The target is a protein-tyrosine-phosphatase from Pseudomonadota.

Target sequence: MPTILILCTGNICRSPMAEALLRAKVPGLRILSAGLNAAVGMPADPHVIRLMRERGFDVGAHRGRQLQGWMIQAADLILVMERQQRLAVEALFPICRGKVLLWGEFDGRDVPDPYLQDEMAFRQVLGMISDGLTRWAERLPRLLGPLSCERSL

Starting minibinder sequence: MRRSEEEEDEALLARIRRNRRAERRQAERELERLESNPPEPRSAEEYLELLEKLEGLEAAFARTGSRRGKRRVARLIARYAREYEEELERERRR

The predicted pose of the binder on its target:
């Protein structure tokens, strides 16, 4: 079962939304999420909980967690929200350079941090995450199938 | 001239595949260190952290096609999972 690691800064605003949406859209994946500078132990932002509930998702059990090296090792792909986060994770864990991609890779843009902003900012970010999900759902079967089908594995 | 989606996917796959040899070597070095100087966790929490690290290591060997590495990690996981259960029992008796 392929493992996808989704990163943002705090693991309470962006990556919890992306994690829940990807898990539902593409079954047969193991999804992990973490933060580069996480709000460890904190629930998802109240805007996130509310907006995700409006879409039929319950993320109330989510707790922020700090990125750890074993998650990097476990992941087949690592999806980050911003180009600067890609640079940071690759500097911390050089082994991951071949497998770090942007959530917005195919739209050519970063997903901005809505932390401490109003509900409209969170709705806009959720829209961007939903767009990226559509792109990734189209591509992941084509990418992960060949990666899973190495000779005699 | 813009690449097709197929060409973009092949470029991504090539990039990911090139990384696998380096991942395998790193996993092998880490496993050798663990076998040569086995950790001695002091609490159920420390055991759980070690088991998480071993999970990551097992996944790296599976992804890079190392059956031998995977079996060696599985033996460490079996050992430390047993010790974790013993530590949980000891903490419950306190």
């Amino acid at each position: 079962m392929p493992t996808i690691l989704i990163l943002c800064t705090g693991n309470i605003c962006r990556s919890p939304m992306a994690e829940a949406l990807l898990r539902a859209k593409v079954p047969g994946l193991r999804i992990l999420s973490a933060g580069l500078n996480a709000a460890v132990g904190m629930p998802a932002d109240p805007h996130v909980i509310r907006l995700m509930r409006e879409r039929g998702f319950d993320v109330g059990a989510h707790r922020g967690r700090q990125l750890q090296g074993w998650m990097i090792q476990a992941a087949d792909l690592i999806l980050v929200m911003e180009r600067q986060q890609r640079l940071a994770v690759e500097a911390l864990f050089p082994i991951c350079r071949g497998k770090v991609l942007l959530w917005g890779e195919f739209d050519g843009r970063d997903v901005p941090d809505p932390y401490l902003q109003d509900e409209m900012a969170f709705r806009q970010v959720l829209g961007m995450i939903s767009d990226g999900l559509t792109r990734w759902a189209e591509r992941l079967p084509r990418l992960l199938g060949p990666l899973s089908c190495e000779r005699s594995l | 001239m813009r690449r097709s989606e197929e060409e973009e996917d092949e470029a991504l796959l090539a990039r990911i595949r090139r990384n696998r040899r380096a991942e395998r070597r790193q996993a092998e070095r880490e496993l050798e260190r663990l076998e040569s100087n086995p950790p001695e966790p002091r609490s159920a929490e420390e055991y759980l952290e070690l088991l998480e690290k071993l999970e990551g290591l097992e996944a790296a060997f599976a992804r890079t096609g190392s059956r031998r590495g995977k079996r060696r990690v599985a033996r460490l996981i079996a050992r430390y999972a047993r010790e974790y259960e013993e530590e949980l029992e000891r903490e419950r008796r306190r």

Every structure and binding outcome described here is a computed prediction, and none has been measured in an experiment.

The first round applies Gln26→Asn to the starting design, which serves as the reference. In the event of this edit, affinity for the target will probably fall sharply. Gln26, in the binder's first helix, packs against the target's Ile95. Asparagine keeps the amide but is one methylene shorter, so it may lack the reach to cover that hydrophobic side chain. The variant has no reliable predicted pose, and one shortened contact hardly explains so large a loss. Gln26 stays.

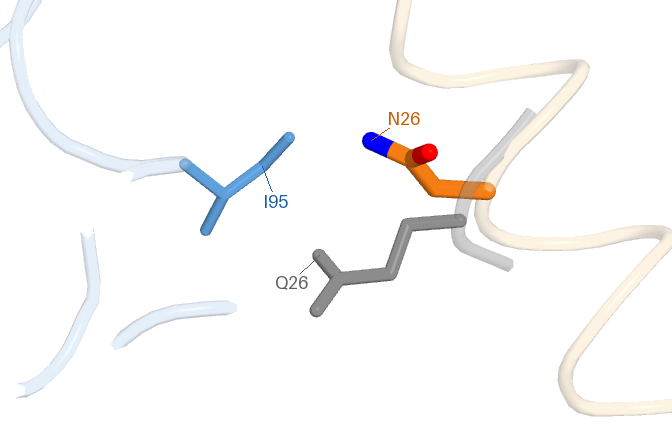
Gln26→Asn beside target Ile95, with the old side chain in gray, the new one in orange and target residues in blue. Dashes in these pictures mark polar contacts in a single prediction; the text goes by what most predictions agree on, which may be fewer bonds.

For Glu52→His, in the binder's second helix, the predicted call is better binding. Both side chains pack on the target's Trp70, but histidine offers a flat, largely uncharged ring, plausibly a better neighbor for an indole than a carboxylate is. Contacts also shift along the first helix. The binder's Asn19 gains a hydrogen bond to the backbone of target Arg97 and packs on Lys99, its Arg20 trades a salt bridge with target Glu150 for one with Asp76, and its Arg15 stops packing on target Gly98. The benefit may therefore be partly indirect. The His52 design becomes the reference.

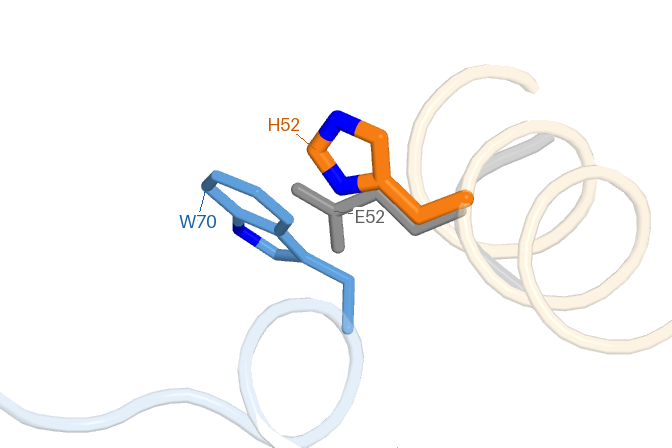
Glu52→His next to target Trp70.

In silico, Arg20→Leu should lower affinity for the target greatly. From the first helix, Arg20 forms a salt bridge with target Asp76, packs on Leu147 and donates a hydrogen bond to the backbone of that same leucine. Leucine could supply some of the packing but neither polar interaction, and the variant cannot be placed on the target with confidence. The arginine's contacts appear to be worth more than any repulsion from the target's nearby Arg151, and it is retained.

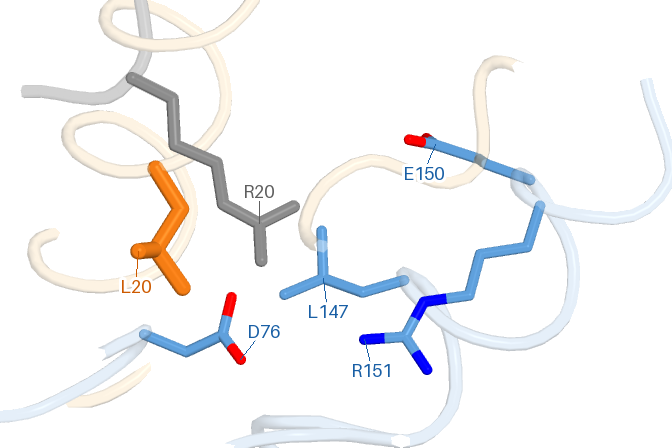
Arg20→Leu among target Asp76, Leu147, Glu150 and Arg151.

Applied to this binder, Leu13→Ile is predicted to be highly detrimental to binding. Leu13 projects from the first helix onto a hydrophobic patch formed by Leu143, Pro146 and Leu147 in a helical stretch of the target. Isoleucine has the same size and much the same hydrophobicity, differing only in where it branches, yet no dependable pose emerges. The known contacts do not account for so severe a response to so modest an edit. The reference keeps Leu13.

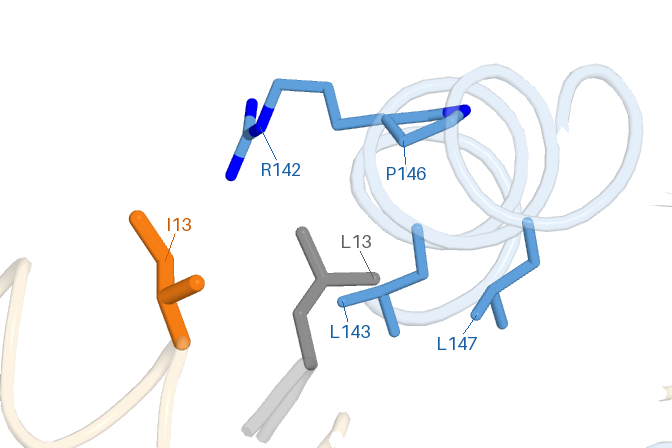
Leu13→Ile with target Arg142, Leu143, Pro146 and Leu147.

With Asp9→Arg, affinity will probably decrease steeply. Asp9, one helical turn before Leu13, makes salt bridges with both Arg139 and Arg142 of the target and packs on its Leu143. The edit replaces a short acid with a long base directly opposite two positive charges. Turning attraction into repulsion is the likely reason that the variant has no settled binding mode, although the added bulk may contribute. Asp9 is kept.

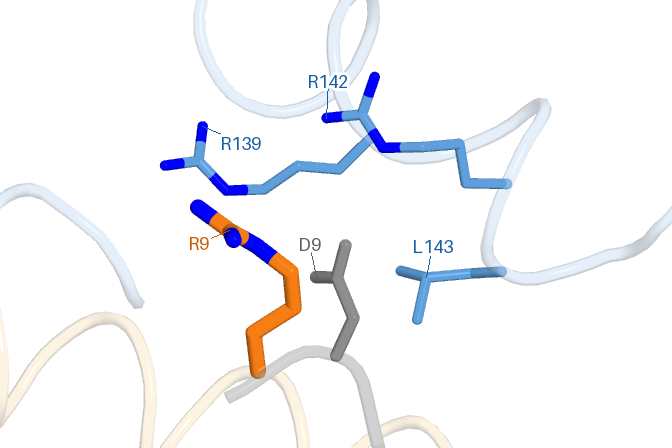
Asp9→Arg facing target Arg139, Arg142 and Leu143.

The next round tests Gly56→Arg, and the computed call is much worse binding. Gly56 lies in the second helix and only grazes the target's Gln73. A position with so little contact can look like an opening for a new interaction, but glycine may also be what lets two surfaces approach closely. With arginine there, the complex is no longer predicted with confidence, which suggests that the space cannot accommodate a long, charged side chain. The glycine remains.

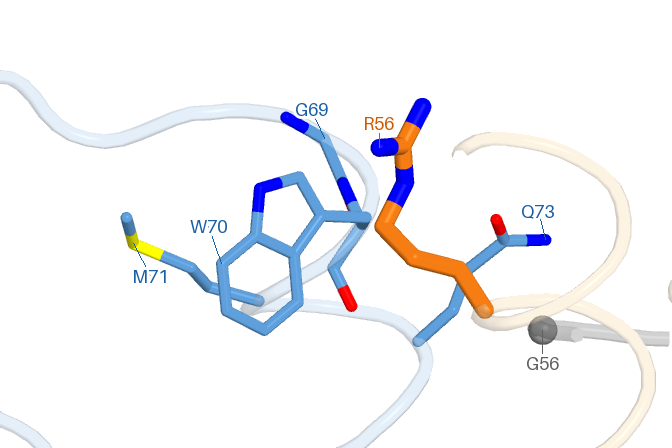
Gly56→Arg near target Gly69, Trp70, Met71 and Gln73.

In silico, Arg63→Glu should weaken binding severely. Arg63, farther along the second helix, donates hydrogen bonds to the backbone of target Gln73 and Ala74. It also sits close to the target's Lys99, so on charge alone an acid might seem preferable. Glutamate, however, cannot donate hydrogen bonds to backbone carbonyls, and it would bring negative charge toward the target's Asp76. No trustworthy pose is found, and the backbone bonds probably matter more than relief of the like-charge pairing. Arg63 stays in the reference.

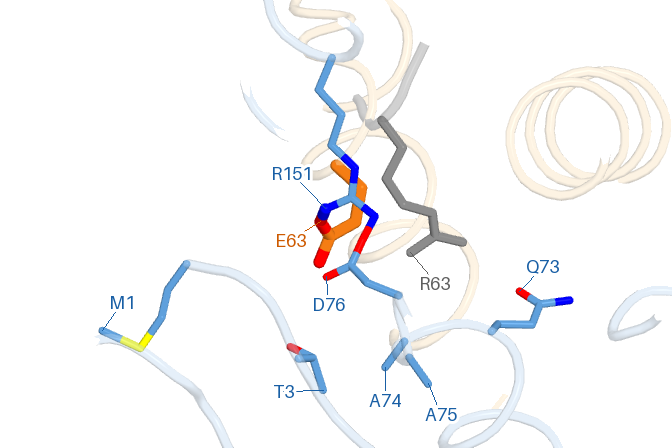
Arg63→Glu with target Gln73, Ala74, Ala75 and Asp76.

Applied to the reference, His52→Ile is expected to be very harmful to binding. The edit replaces the ring that packs on target Trp70 with a branched aliphatic group, and the variant loses any well-defined placement. Since even the original glutamate supports a pose, hydrophobicity alone is evidently not what this site rewards. Glutamate and histidine both have flat, polar ends and no branch at the β-carbon, and either feature might suit the tryptophan. His52 is carried forward.

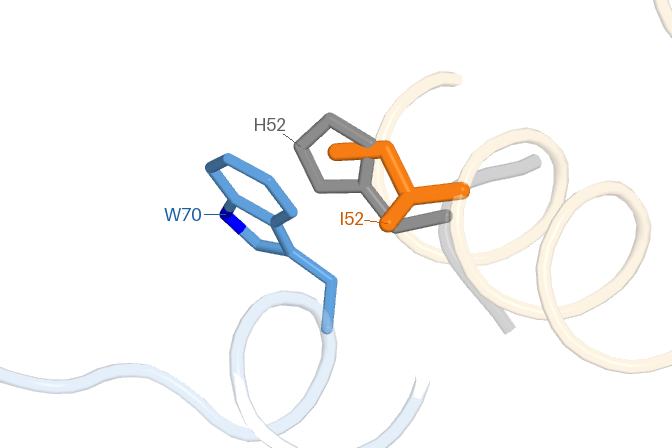
His52→Ile against target Trp70.

In the event of Asn19→Thr, affinity for the target will probably increase. Asn19, in the first helix, hydrogen-bonds to the backbone of target Ile95 and Arg97 and packs on Gly98 and Lys99, where a target helix gives way to a loop. Threonine instead hydrogen-bonds to the backbone of Gly98 and packs on Cys96 and Lys99. Its compact pairing of a hydroxyl and a methyl group seems to fit this turn more snugly.

Consistent with that reading, the binder's Ala22 now packs on target Ile95 and its Ala59 on target Ala74, while its Arg20 regains the salt bridge with target Glu150. The design carrying Asn19→Thr/Glu52→His becomes the reference.

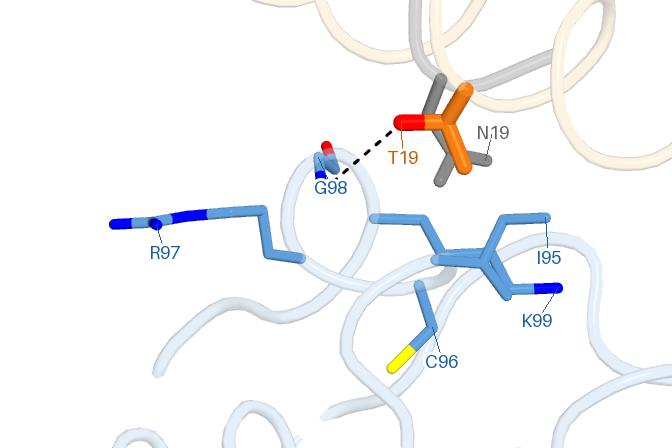
Asn19→Thr alongside target Ile95, Cys96, Arg97, Gly98 and Lys99.

For Leu12→Ile, the predicted call is no real difference. Leu12, in the first helix, packs on the target's Leu101 and Leu143. Isoleucine keeps both partners and adds Phe106. Elsewhere, the binder's Ile16 moves from target Leu77 to Lys99, its His52 loses a hydrogen bond that it makes to target Trp70 in the reference, and its Ala59 parts from target Ala74. The gains and losses may simply cancel. Either aliphatic side chain appears to serve here, and the reference is unchanged.

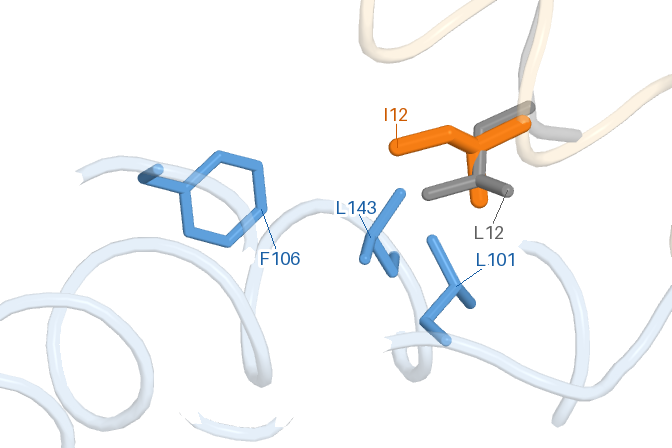
Leu12→Ile among target Leu101, Phe106 and Leu143.

In silico, Glu55→Lys should lower affinity for the target. Glu55, in the second helix, forms a salt bridge with Arg30 on a target strand and packs on Trp70. Lysine preserves the packing but forfeits the salt bridge, and the binder's neighboring His52 loses its hold on Trp70 altogether. New contacts from binder Gly56 to target Gln73, and from binder Arg63 to target Ala74 and Ala75, do not make up the difference. The acid probably helps to anchor this part of the helix, and it is retained.

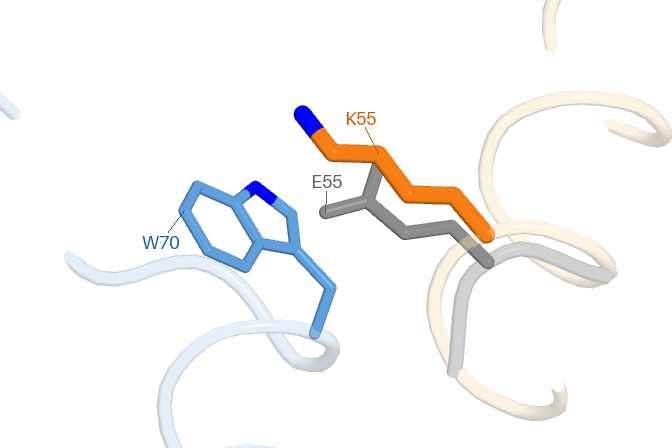
Glu55→Lys beside target Trp70.

Applied to the Thr19-containing reference, Arg20→Leu is predicted to be strongly detrimental to binding, as it was before. Arg20 now forms salt bridges with both Asp76 and Glu150 of the target, in addition to its packing and backbone hydrogen bond with Leu147. Leucine again leaves the complex without a credible pose. The same result in two backgrounds strengthens the inference that this site needs a long, positively charged hydrogen-bond donor. Arg20 stays.

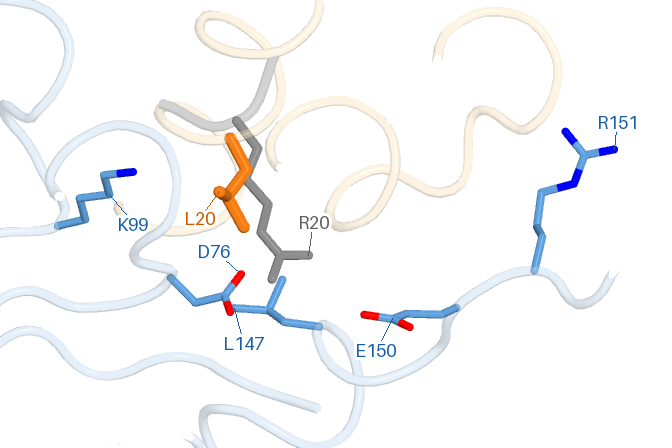
Arg20→Leu with target Asp76, Lys99, Leu147, Glu150 and Arg151.

With Ile16→Leu, affinity will probably decrease. Ile16, in the first helix, packs between Leu77 on a target strand and Leu147 on a target helix. Leucine keeps the contact with Leu147 but exchanges Leu77 for Lys99. One turn along, the binder's Thr19 loses its packing on target Cys96 and its hydrogen bond to Gly98, and its Ala22 leaves target Ile95. These were contacts gained with Asn19→Thr, so the altered branching seems to disturb the seating of the helix, and a few new contacts elsewhere do not compensate. Ile16 is kept.

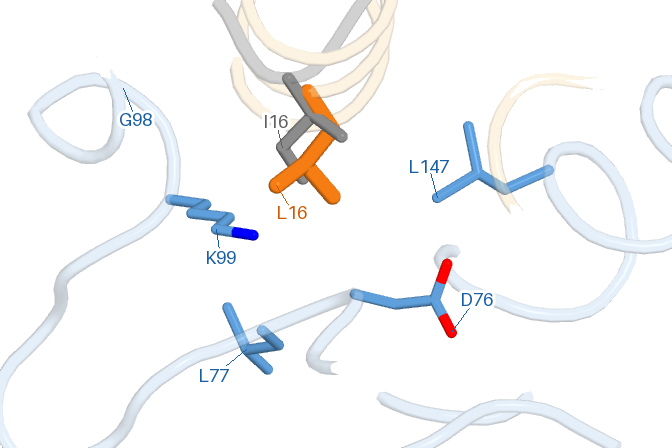
Ile16→Leu near target Asp76, Leu77, Gly98, Lys99 and Leu147.

Another round examines Leu13→Ala, for which the computed call is worse binding. Alanine still touches target Leu143 but is too short to reach Pro146 and Leu147. The binder's Ile16 also loses its packing on target Leu77 and Leu147, and its Arg17 loses a salt bridge to target Glu150. A new salt bridge between binder Arg63 and target Asp76 is not enough to offset this. Leaving the hydrophobic patch underfilled appears to loosen the neighboring turn as well, and Leu13 remains.

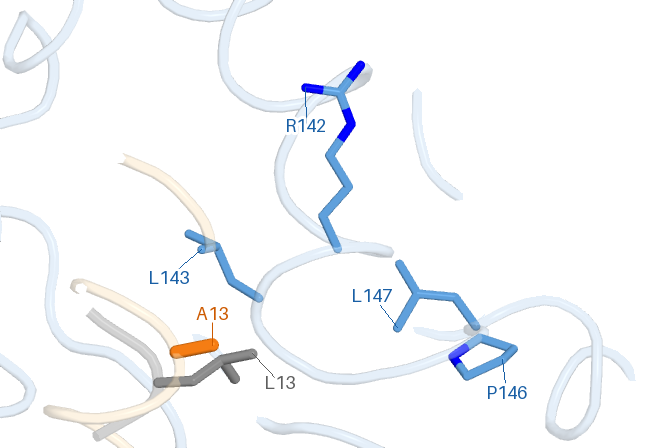
Leu13→Ala opposite target Arg142, Leu143, Pro146 and Leu147.

In silico, Arg24→Leu should not appreciably alter affinity for the target. Position 24 belongs to the first helix, but neither arginine nor leucine makes a lasting contact with the target from there. The same substitution that is so costly at position 20 thus has little predicted effect one turn away, presumably because this arginine has no partner to lose. The reference stays as it is.

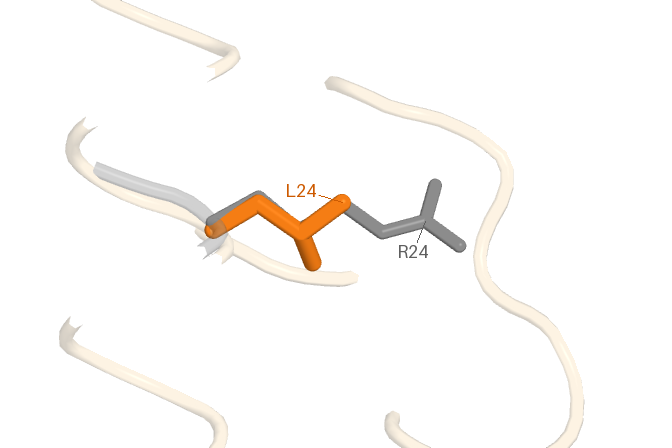
Arg24→Leu, with no target residue close enough to be drawn.

Applied to this binder, Leu13→Val is predicted to be roughly neutral for binding. Although smaller than leucine, valine still packs on target Leu143, Pro146 and Leu147. The binder's Arg15 and Arg17 also gain hydrogen bonds to the backbone of target Gly98 and Pro146, respectively. Valine therefore seems to cover the patch where alanine cannot. Because valine is β-branched too, branching alone cannot explain the earlier result with isoleucine, which was obtained before Thr19 was introduced and remains unexplained. With no clear gain, Leu13 is retained.

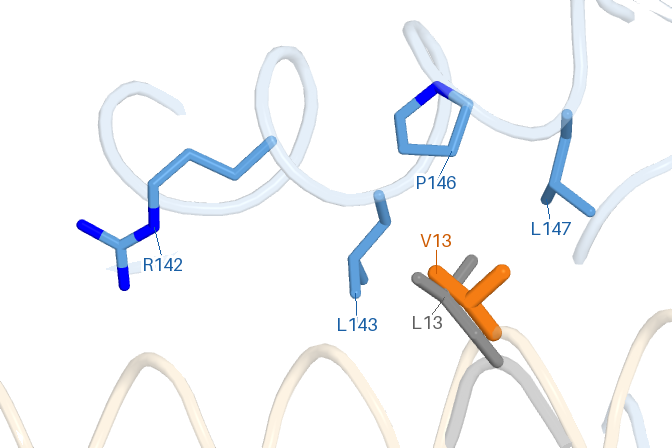
Leu13→Val with target Arg142, Leu143, Pro146 and Leu147.

The best design overall carries Asn19→Thr/Glu52→His. It is predicted to bind far better than the starting design, and its interface is modelled with confidence.

Final sequence: MRRSEEEEDEALLARIRRTRRAERRQAERELERLESNPPEPRSAEEYLELLHKLEGLEAAFARTGSRRGKRRVARLIARYAREYEEELERERRR

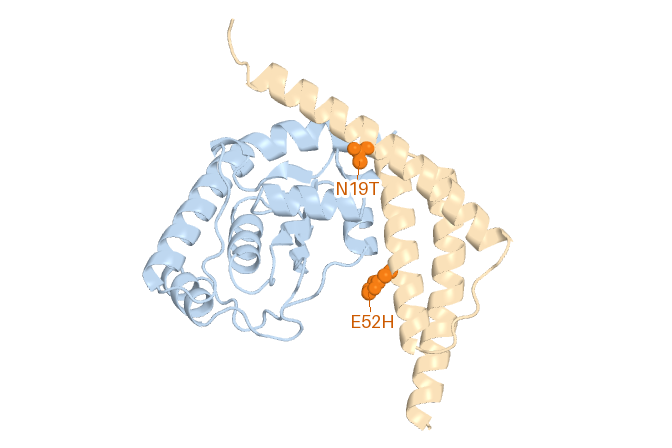
The whole final complex, with the target in pale blue, the binder in pale orange and the side chains of Asn19→Thr/Glu52→His as orange spheres.

Against this target, the predictions favor a first helix with a row of aliphatic side chains at binder positions 12, 13 and 16, covering the target's Leu77, Leu101, Leu143, Pro146 and Leu147. Position 12 accepts leucine or isoleucine, position 13 leucine or valine, and position 16 prefers isoleucine. Complementary charges flank this row. Binder Asp9 faces target Arg139 and Arg142, supported in the model by the untested Glu5 and Glu8, and binder Arg20 reaches target Asp76 and Glu150. Threonine at position 19 suits the target's turn from Cys96 to Lys99, and glutamine at 26 suits its Ile95.

On the second helix, the predictions favor histidine at position 52 against target Trp70, an acid at 55 for target Arg30, glycine at 56, and arginine at 63 to bond with the backbone of target Gln73 and Ala74. They argue against reversing the charge at binder positions 9, 55 or 63, placing leucine at 20 or isoleucine at 52, putting a bulky arginine at 56, and trimming position 13 to alanine. Even conservative edits, such as isoleucine at 13, leucine at 16 and asparagine at 26, carry a predicted cost, whereas position 24, which makes no steady contact with the target, tolerates a complete change of chemistry.